Client: The target is a DUF1579 domain-containing protein from Planctomycetia.

Target sequence: MTRFMAPAVLAVAVCGTVAAQPPALPGPELNVLKAMVGTWDTTMKMEGTESKGTCVYKMDVGGLWLASNFEGDLGGMKFSGRGYDSYDPSKKKYVGLWIDSMMPSVMVMEGSYDAAKKTMTMVGSAPGPDGKLEKMQAVSVMPDADTIDFKMYMGDAKQPAFTILYKRKK

Starting minibinder: MKYFKILFALFKAIKKINEALENGEDISDEILDEILEFAYKYKGLFSRVAEYLISLVLEYRASRR

Consultant: All structures and outcomes here are computed predictions, which may not reflect real binding.

Client: The first trial is N18T+V49M. Binder Asn18 hydrogen-bonds to the target's Gly75 backbone, and Val49 touches target Met77 and Met102. Should the variant bind worse than the start?

Consultant: Yes, it is predicted to be worse, with no reliable pose. Threonine may be too short for that bond, or methionine too long for its site. The start remains the baseline.

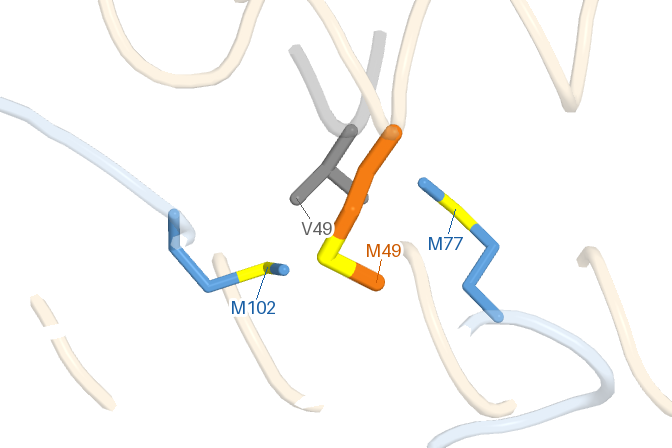
V49M beside target Met77 and Met102, with the old side chain gray, the new one orange and target residues blue. Each close-up shows one of several predicted models, with close polar atoms joined by dashes; some don't hold up in repeat predictions, and the text doesn't count them.

Client: Take Y3R+I6V+I14A. Binder Tyr3 contacts target Met103 and Glu134, Ile6 meets target Pro129, and Ile14 grazes target Gly75 and Met77. Is binding predicted to drop?

Consultant: No, it should stay about level, so the baseline stands. Arg3 adds a hydrogen bond to the target's Pro127 backbone and Val6 still reaches Pro129, but binder Val49 loses target Met77, perhaps offsetting the gain.

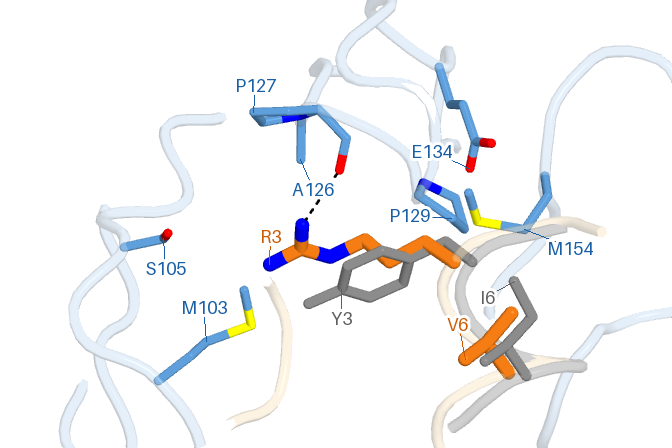
Y3R and I6V near target Met103, Pro127, Pro129 and Glu134.

Client: Does K2L+I14Q+Y42I+V49S improve or spoil binding? Binder Lys2 brushes target Glu134, Tyr42 rests on target Pro129, and Ile14 and Val49 lie by target Met77.

Consultant: It is predicted to spoil it badly, leaving no credible pose. Polar residues at binder positions 14 and 49 may suit the greasy surface poorly.

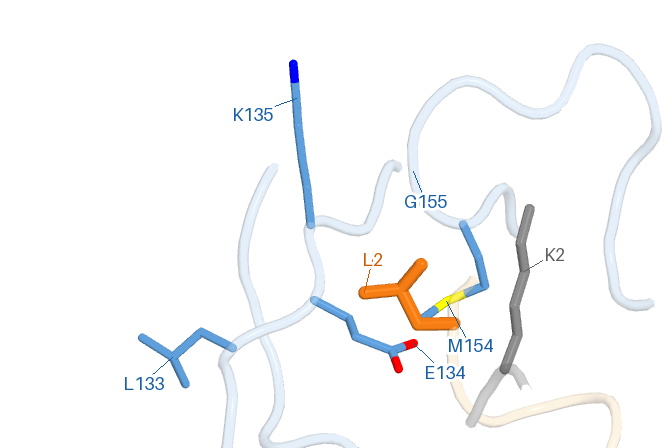
K2L overlaid on the baseline pose, near target Glu134 and Met154.

Client: Is M1R+F8L+F11R stronger or weaker? Binder Met1 barely reaches the target, Phe8 contacts target Met46, Glu47 and Phe162, and Phe11 covers target Leu74, Met77 and Met102.

Consultant: Weaker in the prediction, with no dependable pose. Arg11 would put a charge against hydrophobic residues, and Leu8 offers less surface than a ring.

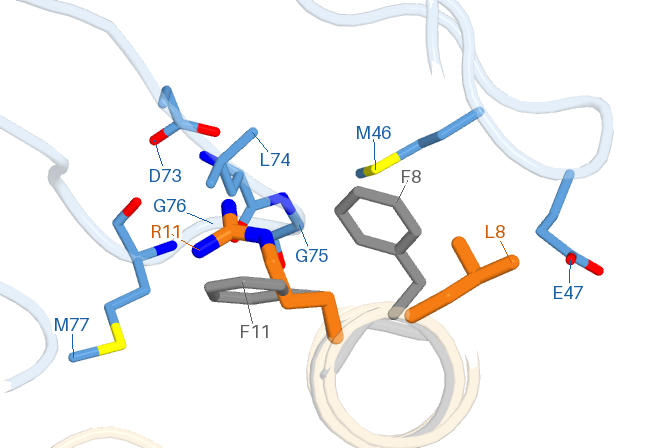
F11R and F8L overlaid on the baseline pose, near target Met46, Leu74 and Met77.

Client: In K2I+F46I, binder Lys2 only skims target Glu134, while Phe46 leans on target Met103. Should this bind worse?

Consultant: Yes, far worse by prediction, with no trustworthy placement. Both are loop positions, where isoleucine's branching close to the backbone might be awkward.

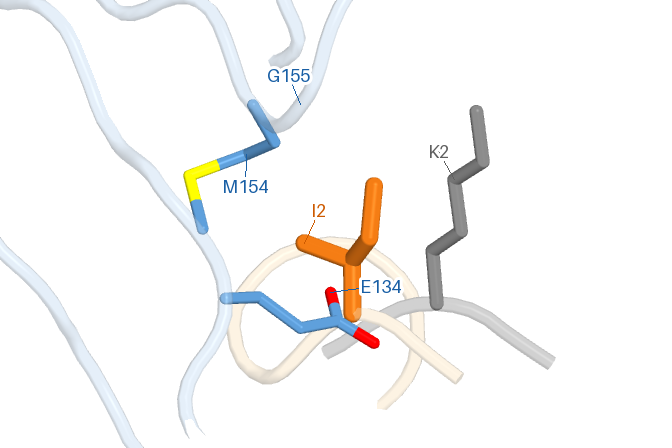
K2I near target Glu134, Met154 and Gly155.

Client: Assume K2N+F11A+I14A. Binder Phe11 covers target Leu74, Met77 and Met102, while Lys2 and Ile14 make glancing contacts. Does predicted binding drop?

Consultant: No, it rises, and this becomes the baseline. Asn2 meets target Met154, Ala14 meets target Gly75, and binder Leu7 and Phe8 join Ala11 on target Leu74. Smaller side chains may let the first helix settle closer.

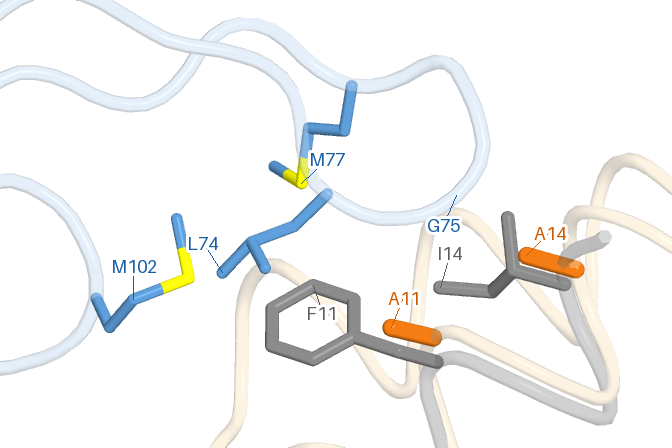
F11A and I14A facing target Leu74, Gly75, Met77 and Met102.

Client: Does Y3R+L45F help or hurt? Binder Tyr3 lies on target Met103, and Leu45 on target Pro129.

Consultant: It is predicted to help, and becomes the baseline. Arg3 forms a salt bridge with target Glu134 and bonds to the Pro127 backbone, while Phe45 spans target Met103, Gly128 and Pro129. Since Y3R appeared earlier in a level variant, the ring's wider coverage may matter more.

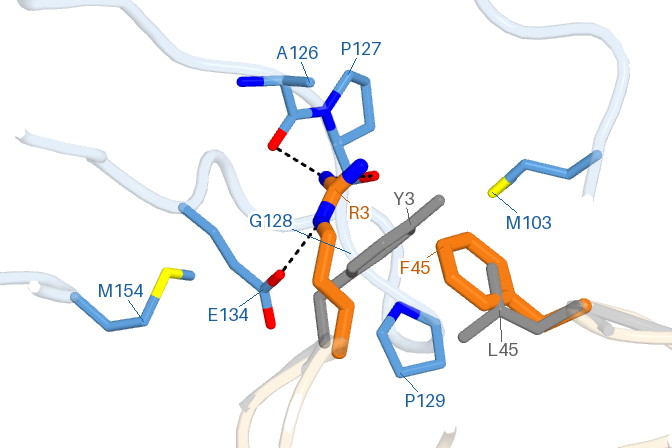
Y3R and L45F near target Met103, Pro127, Pro129 and Glu134.

Client: Is F4H+F8R+K15F stronger or weaker? Binder Phe4 nestles among target Met136, Met152, Met154, Ala161 and Phe162. Binder Phe8 touches target Met44, Met46, Leu74 and Phe162, and Lys15 makes little contact.

Consultant: It is modelled as much weaker, with no convincing pose. Two hydrophobic anchors turn polar or charged, which probably makes them costly to bury.

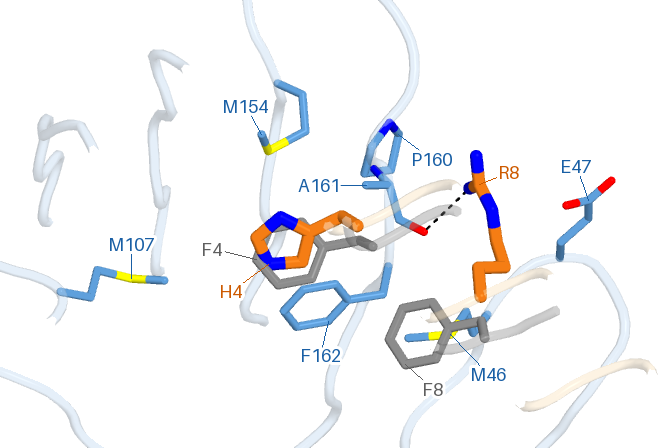
F4H and F8R near target Met46, Met154 and Phe162.

Client: Consider R3W+F8L+R48F. Binder Arg3 pairs with target Glu134, Phe8 fills the patch around target Met44, and Arg48 bonds to the target's Ser101 backbone. Should it bind worse?

Consultant: Yes, the prediction is far worse. Trp3 gains hydrophobic contacts but loses the salt bridge, Leu8 misses target Met44 and Phe162, and Phe48 cannot make the hydrogen bond. Extra greasy surface apparently does not compensate.

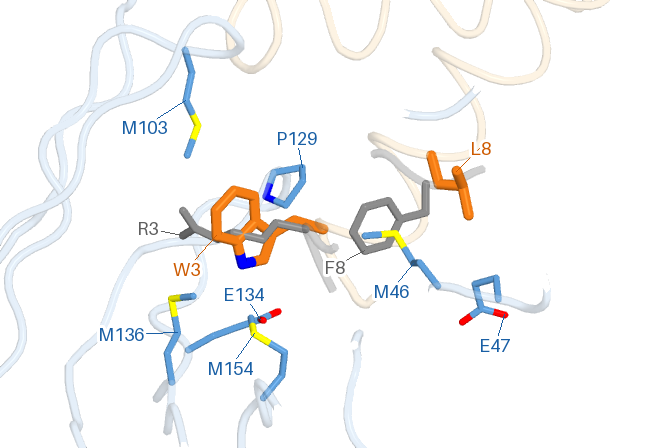
R3W and F8L near target Met46, Met103 and Glu134.

Client: Suppose F4R+I6L+N18V+F45W. Binder Phe4 occupies the target's Met152 pocket, Ile6 and Phe45 touch target Pro129, and Asn18 bonds to target Gly75. Is a drop expected?

Consultant: Yes, a large one, with no reliable pose. A charge in that pocket is a likely cause, and valine also lacks asparagine's hydrogen-bonding amide.

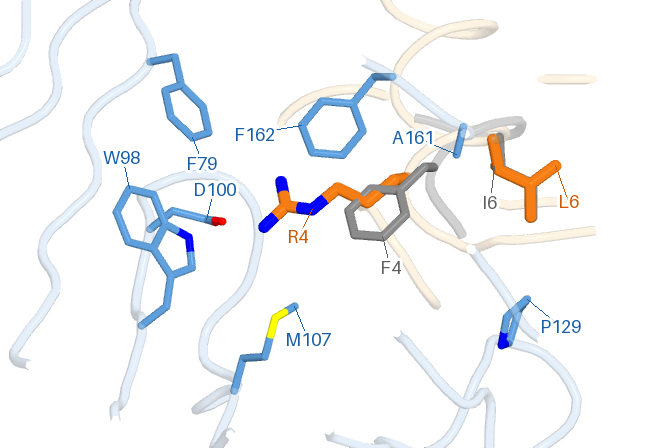
F4R and I6L overlaid on the baseline pose, near target Met107, Pro129 and Phe162.

Client: Does L7A+Y52E improve or spoil things? Binder Leu7 contacts target Leu74 and Met102, and Tyr52 covers target Gly76 and Met77.

Consultant: Neither, it seems from the prediction, so the baseline stays. Ala7 keeps Met102 and Glu52 hardly reaches Met77. Binder Arg3 picks up target Met103, Pro129 and Met136, possibly compensating.

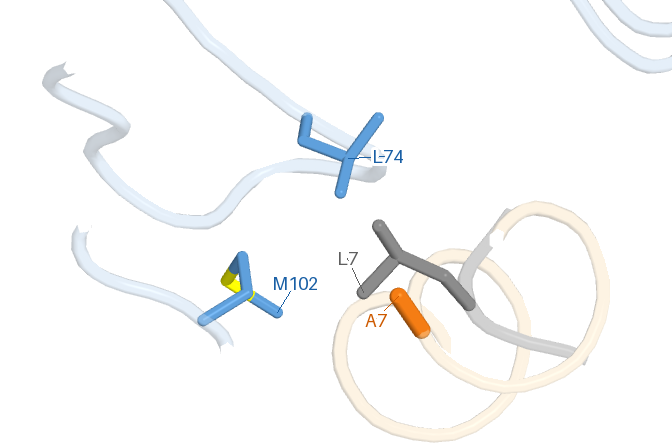
L7A beside target Leu74 and Met102.

Client: Is F8Y+F45E+R48K+Y52K stronger or weaker? Binder Phe8 touches target Met44 and Phe162, Phe45 spans target Met103 to Pro129 across the site, and Arg48 and Tyr52 flank target Met77.

Consultant: Much weaker, as computed. Tyr8 bonds to target Thr49 but leaves its predecessor's Met44 and Phe162 contacts, Glu45 keeps only Pro129, and both lysines largely miss Met77. Lost hydrophobic packing probably outweighs the new bond.

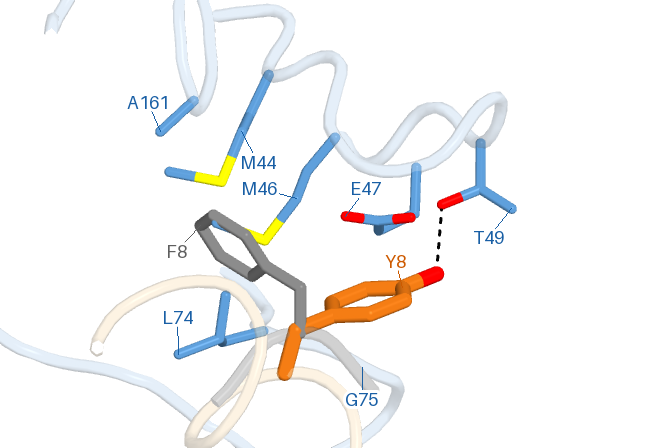
F8Y near target Met44, Met46 and Thr49.

Client: With F45M+Y52M, binder Phe45 starts on target Met103, Gly128 and Pro129, and Tyr52 on target Gly76 and Met77. Should binding be worse?

Consultant: Yes, it is expected to be far worse. Binder Met45 loses target Met103, and binder Met52 loses target Gly76. Position 52 tolerated glutamate in another combination, so the missing ring at 45 is the likelier cause.

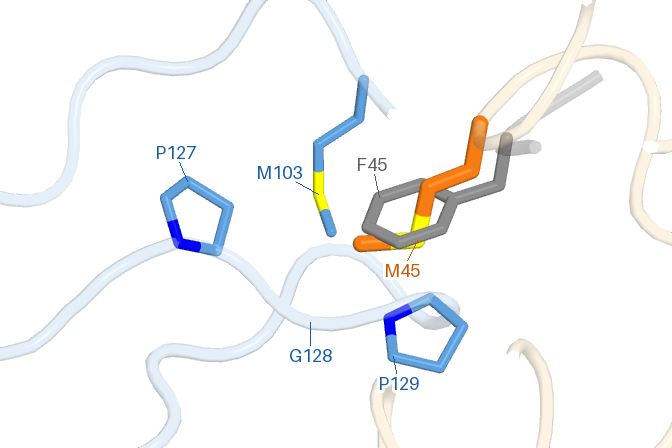
F45M near target Met103, Gly128 and Pro129.

Client: Assume F4H+K15F+Y52I. Binder Phe4 sits in its pocket, Lys15 grazes target Glu50 and Gly75, and Tyr52 covers target Met77. Does predicted binding fall?

Consultant: Yes, sharply, and no firm pose emerges. Histidine may be too polar for the pocket, although both F4H variants also carry K15F.

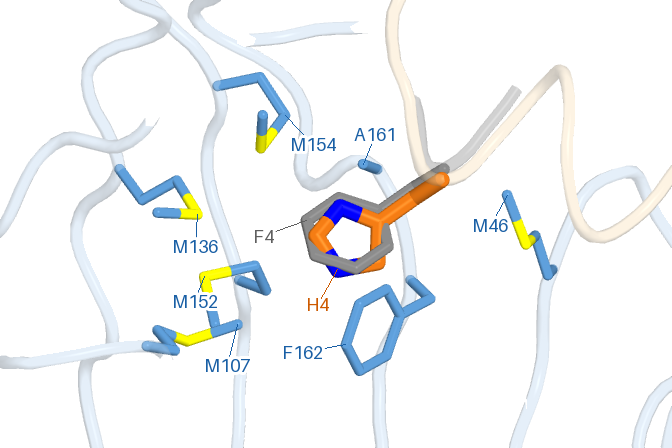
F4H among target Met136, Met152, Met154 and Phe162.

Client: Does R3Y+A11V+V49I+Y52F help or hurt? Binder Arg3 engages target Pro127 and Glu134, Ala11 touches target Leu74, and Val49 and Tyr52 meet target Met77.

Consultant: It is predicted to hurt. Ile49 adds target Met102, but Tyr3 loses the salt bridge and Pro127 bond, and binder Leu7 loses its packing. The bulkier Val11 may hold the helix away.

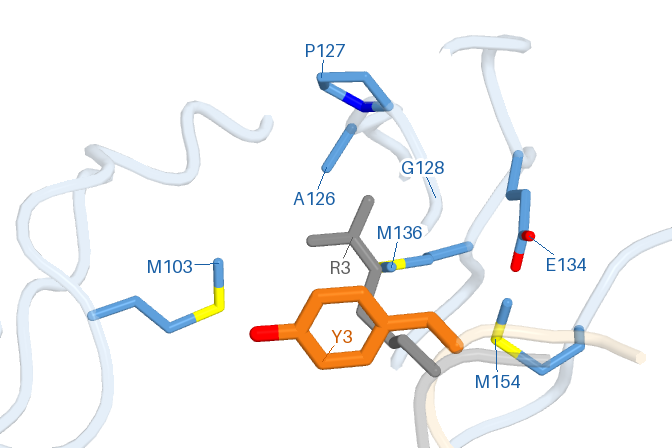
R3Y near target Met103, Pro127 and Glu134.

Client: Is F4Y+R64K stronger or weaker? Binder Phe4 fills the pocket between target Met136 and Phe162, while Arg64 has no steady contact.

Consultant: Neither: it is predicted to be about on par, so the baseline holds. Tyr4 keeps every pocket contact except target Met136, which binder Arg3 picks up. The large ring seems to be what counts.

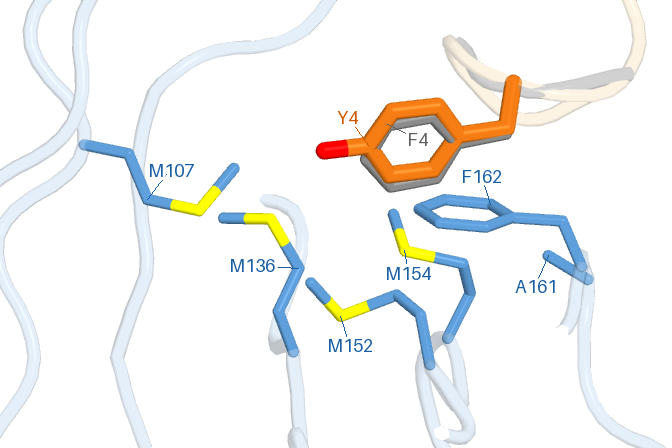
F4Y among target Met136, Met152, Met154 and Phe162.

Client: Take F4Y+F46L+V49I+E59K. Binder Phe4 is in that pocket, Phe46 touches target Met103, Val49 touches target Met77, and Glu59 makes no lasting contact. Should it bind worse?

Consultant: No, it is predicted to bind better, and becomes the baseline. Leu46 keeps Met103 and Ile49 adds target Met102, though binder Arg3 loses its salt bridge. Fuller packing may help, but V49I also appeared in a weaker variant, so no single substitution earns the credit.

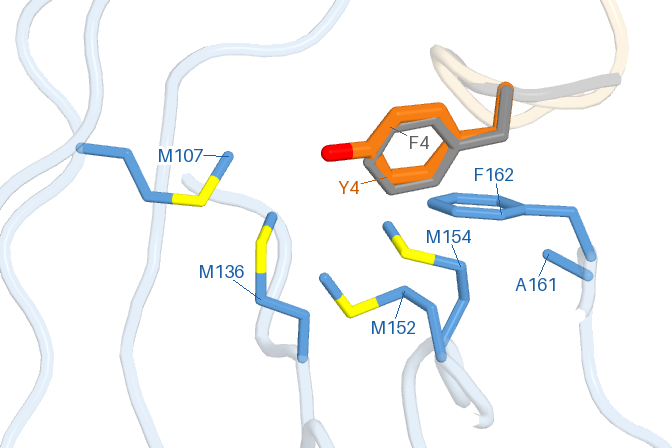
F4Y near target Met152, Met154, Ala161 and Phe162.

Client: Suppose I6V+F45L+R48L. Binder Ile6 and Phe45 share target Pro129, and Arg48 contacts target Met77 and Ser101. Is a drop predicted?

Consultant: Yes, a steep one. Val6 keeps its contact, but Leu45 loses target Met103 and Gly128, and Leu48 forfeits the backbone hydrogen bond. Both leucines probably fall short of the surface.

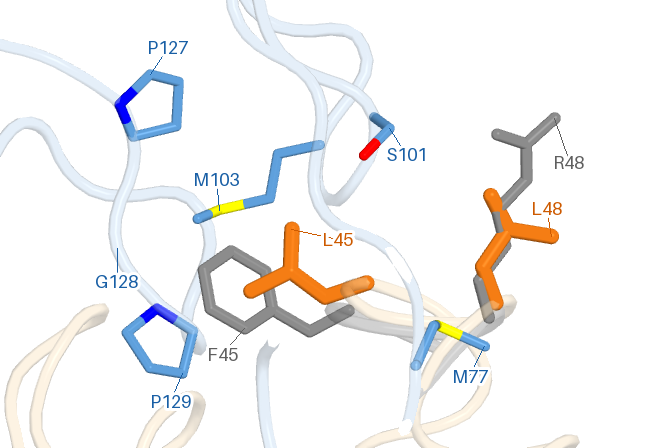
F45L and R48L near target Met77, Ser101, Met103 and Pro129.

Client: Does Y4R+K5Q+K12R improve or spoil binding? Binder Tyr4 contacts target Met152, Met154, Ala161 and Phe162, Lys5 brushes target Glu47, and Lys12 touches target Thr49.

Consultant: It is predicted to spoil it severely. Arg12 gains a salt bridge with Glu47, but Arg4 loses Met152 and Ala161, suggesting again that this pocket disfavors charge.

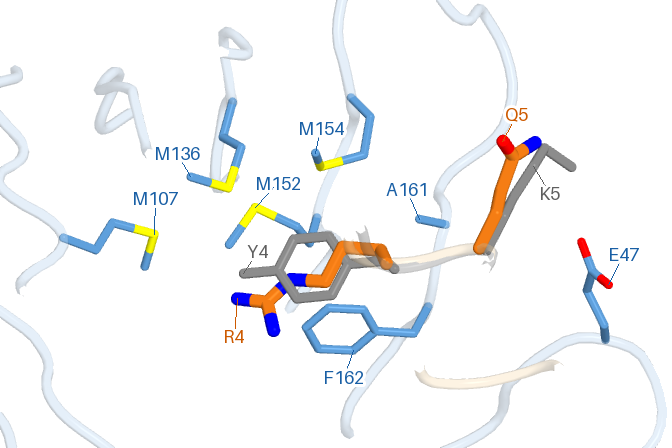
Y4R and K5Q near target Glu47, Met152 and Phe162.

Client: Which design is best overall?

Consultant: The one carrying K2N+Y3R+F4Y+F11A+I14A+L45F+F46L+V49I+E59K, predicted to bind far better than the start, with a confidently modelled interface.

Final sequence: MNRYKILFALAKAAKKINEALENGEDISDEILDEILEFAYKYKGFLSRIAEYLISLVLKYRASRR

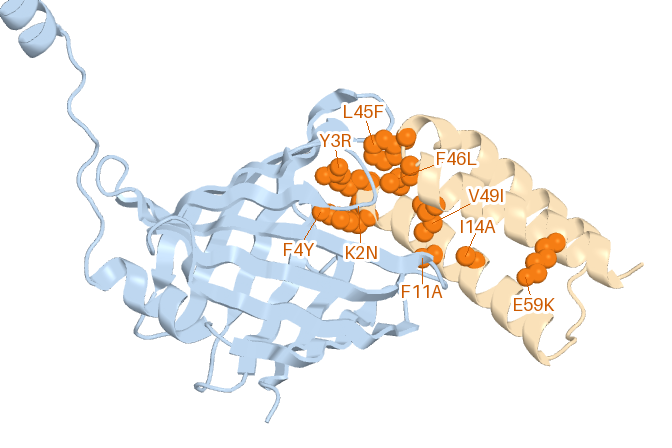
The final complex, with the target pale blue, the binder pale orange and side chains that differ from the start as orange spheres.

Client: What does this target want from a binder?

Consultant: The predictions favor three aromatic anchors on its methionine-rich surface: Phe or Tyr at binder position 4 against target Met152, Met154 and Phe162, Phe8 against target Met44, Met46 and Leu74, and Phe45 across target Met103, Gly128 and Pro129. Between them, they favor small residues at binder positions 11 and 14, and Val or Ile at 49 by target Met77.

Around the rim, the favored designs have binder Arg3 beside target Glu134, with Asn18 and Arg48 bonding to the target backbone at Gly75 and Ser101. The predictions argue against charging or shrinking the anchors, or making Arg48 hydrophobic. Since every trial combines substitutions, these preferences remain inferences.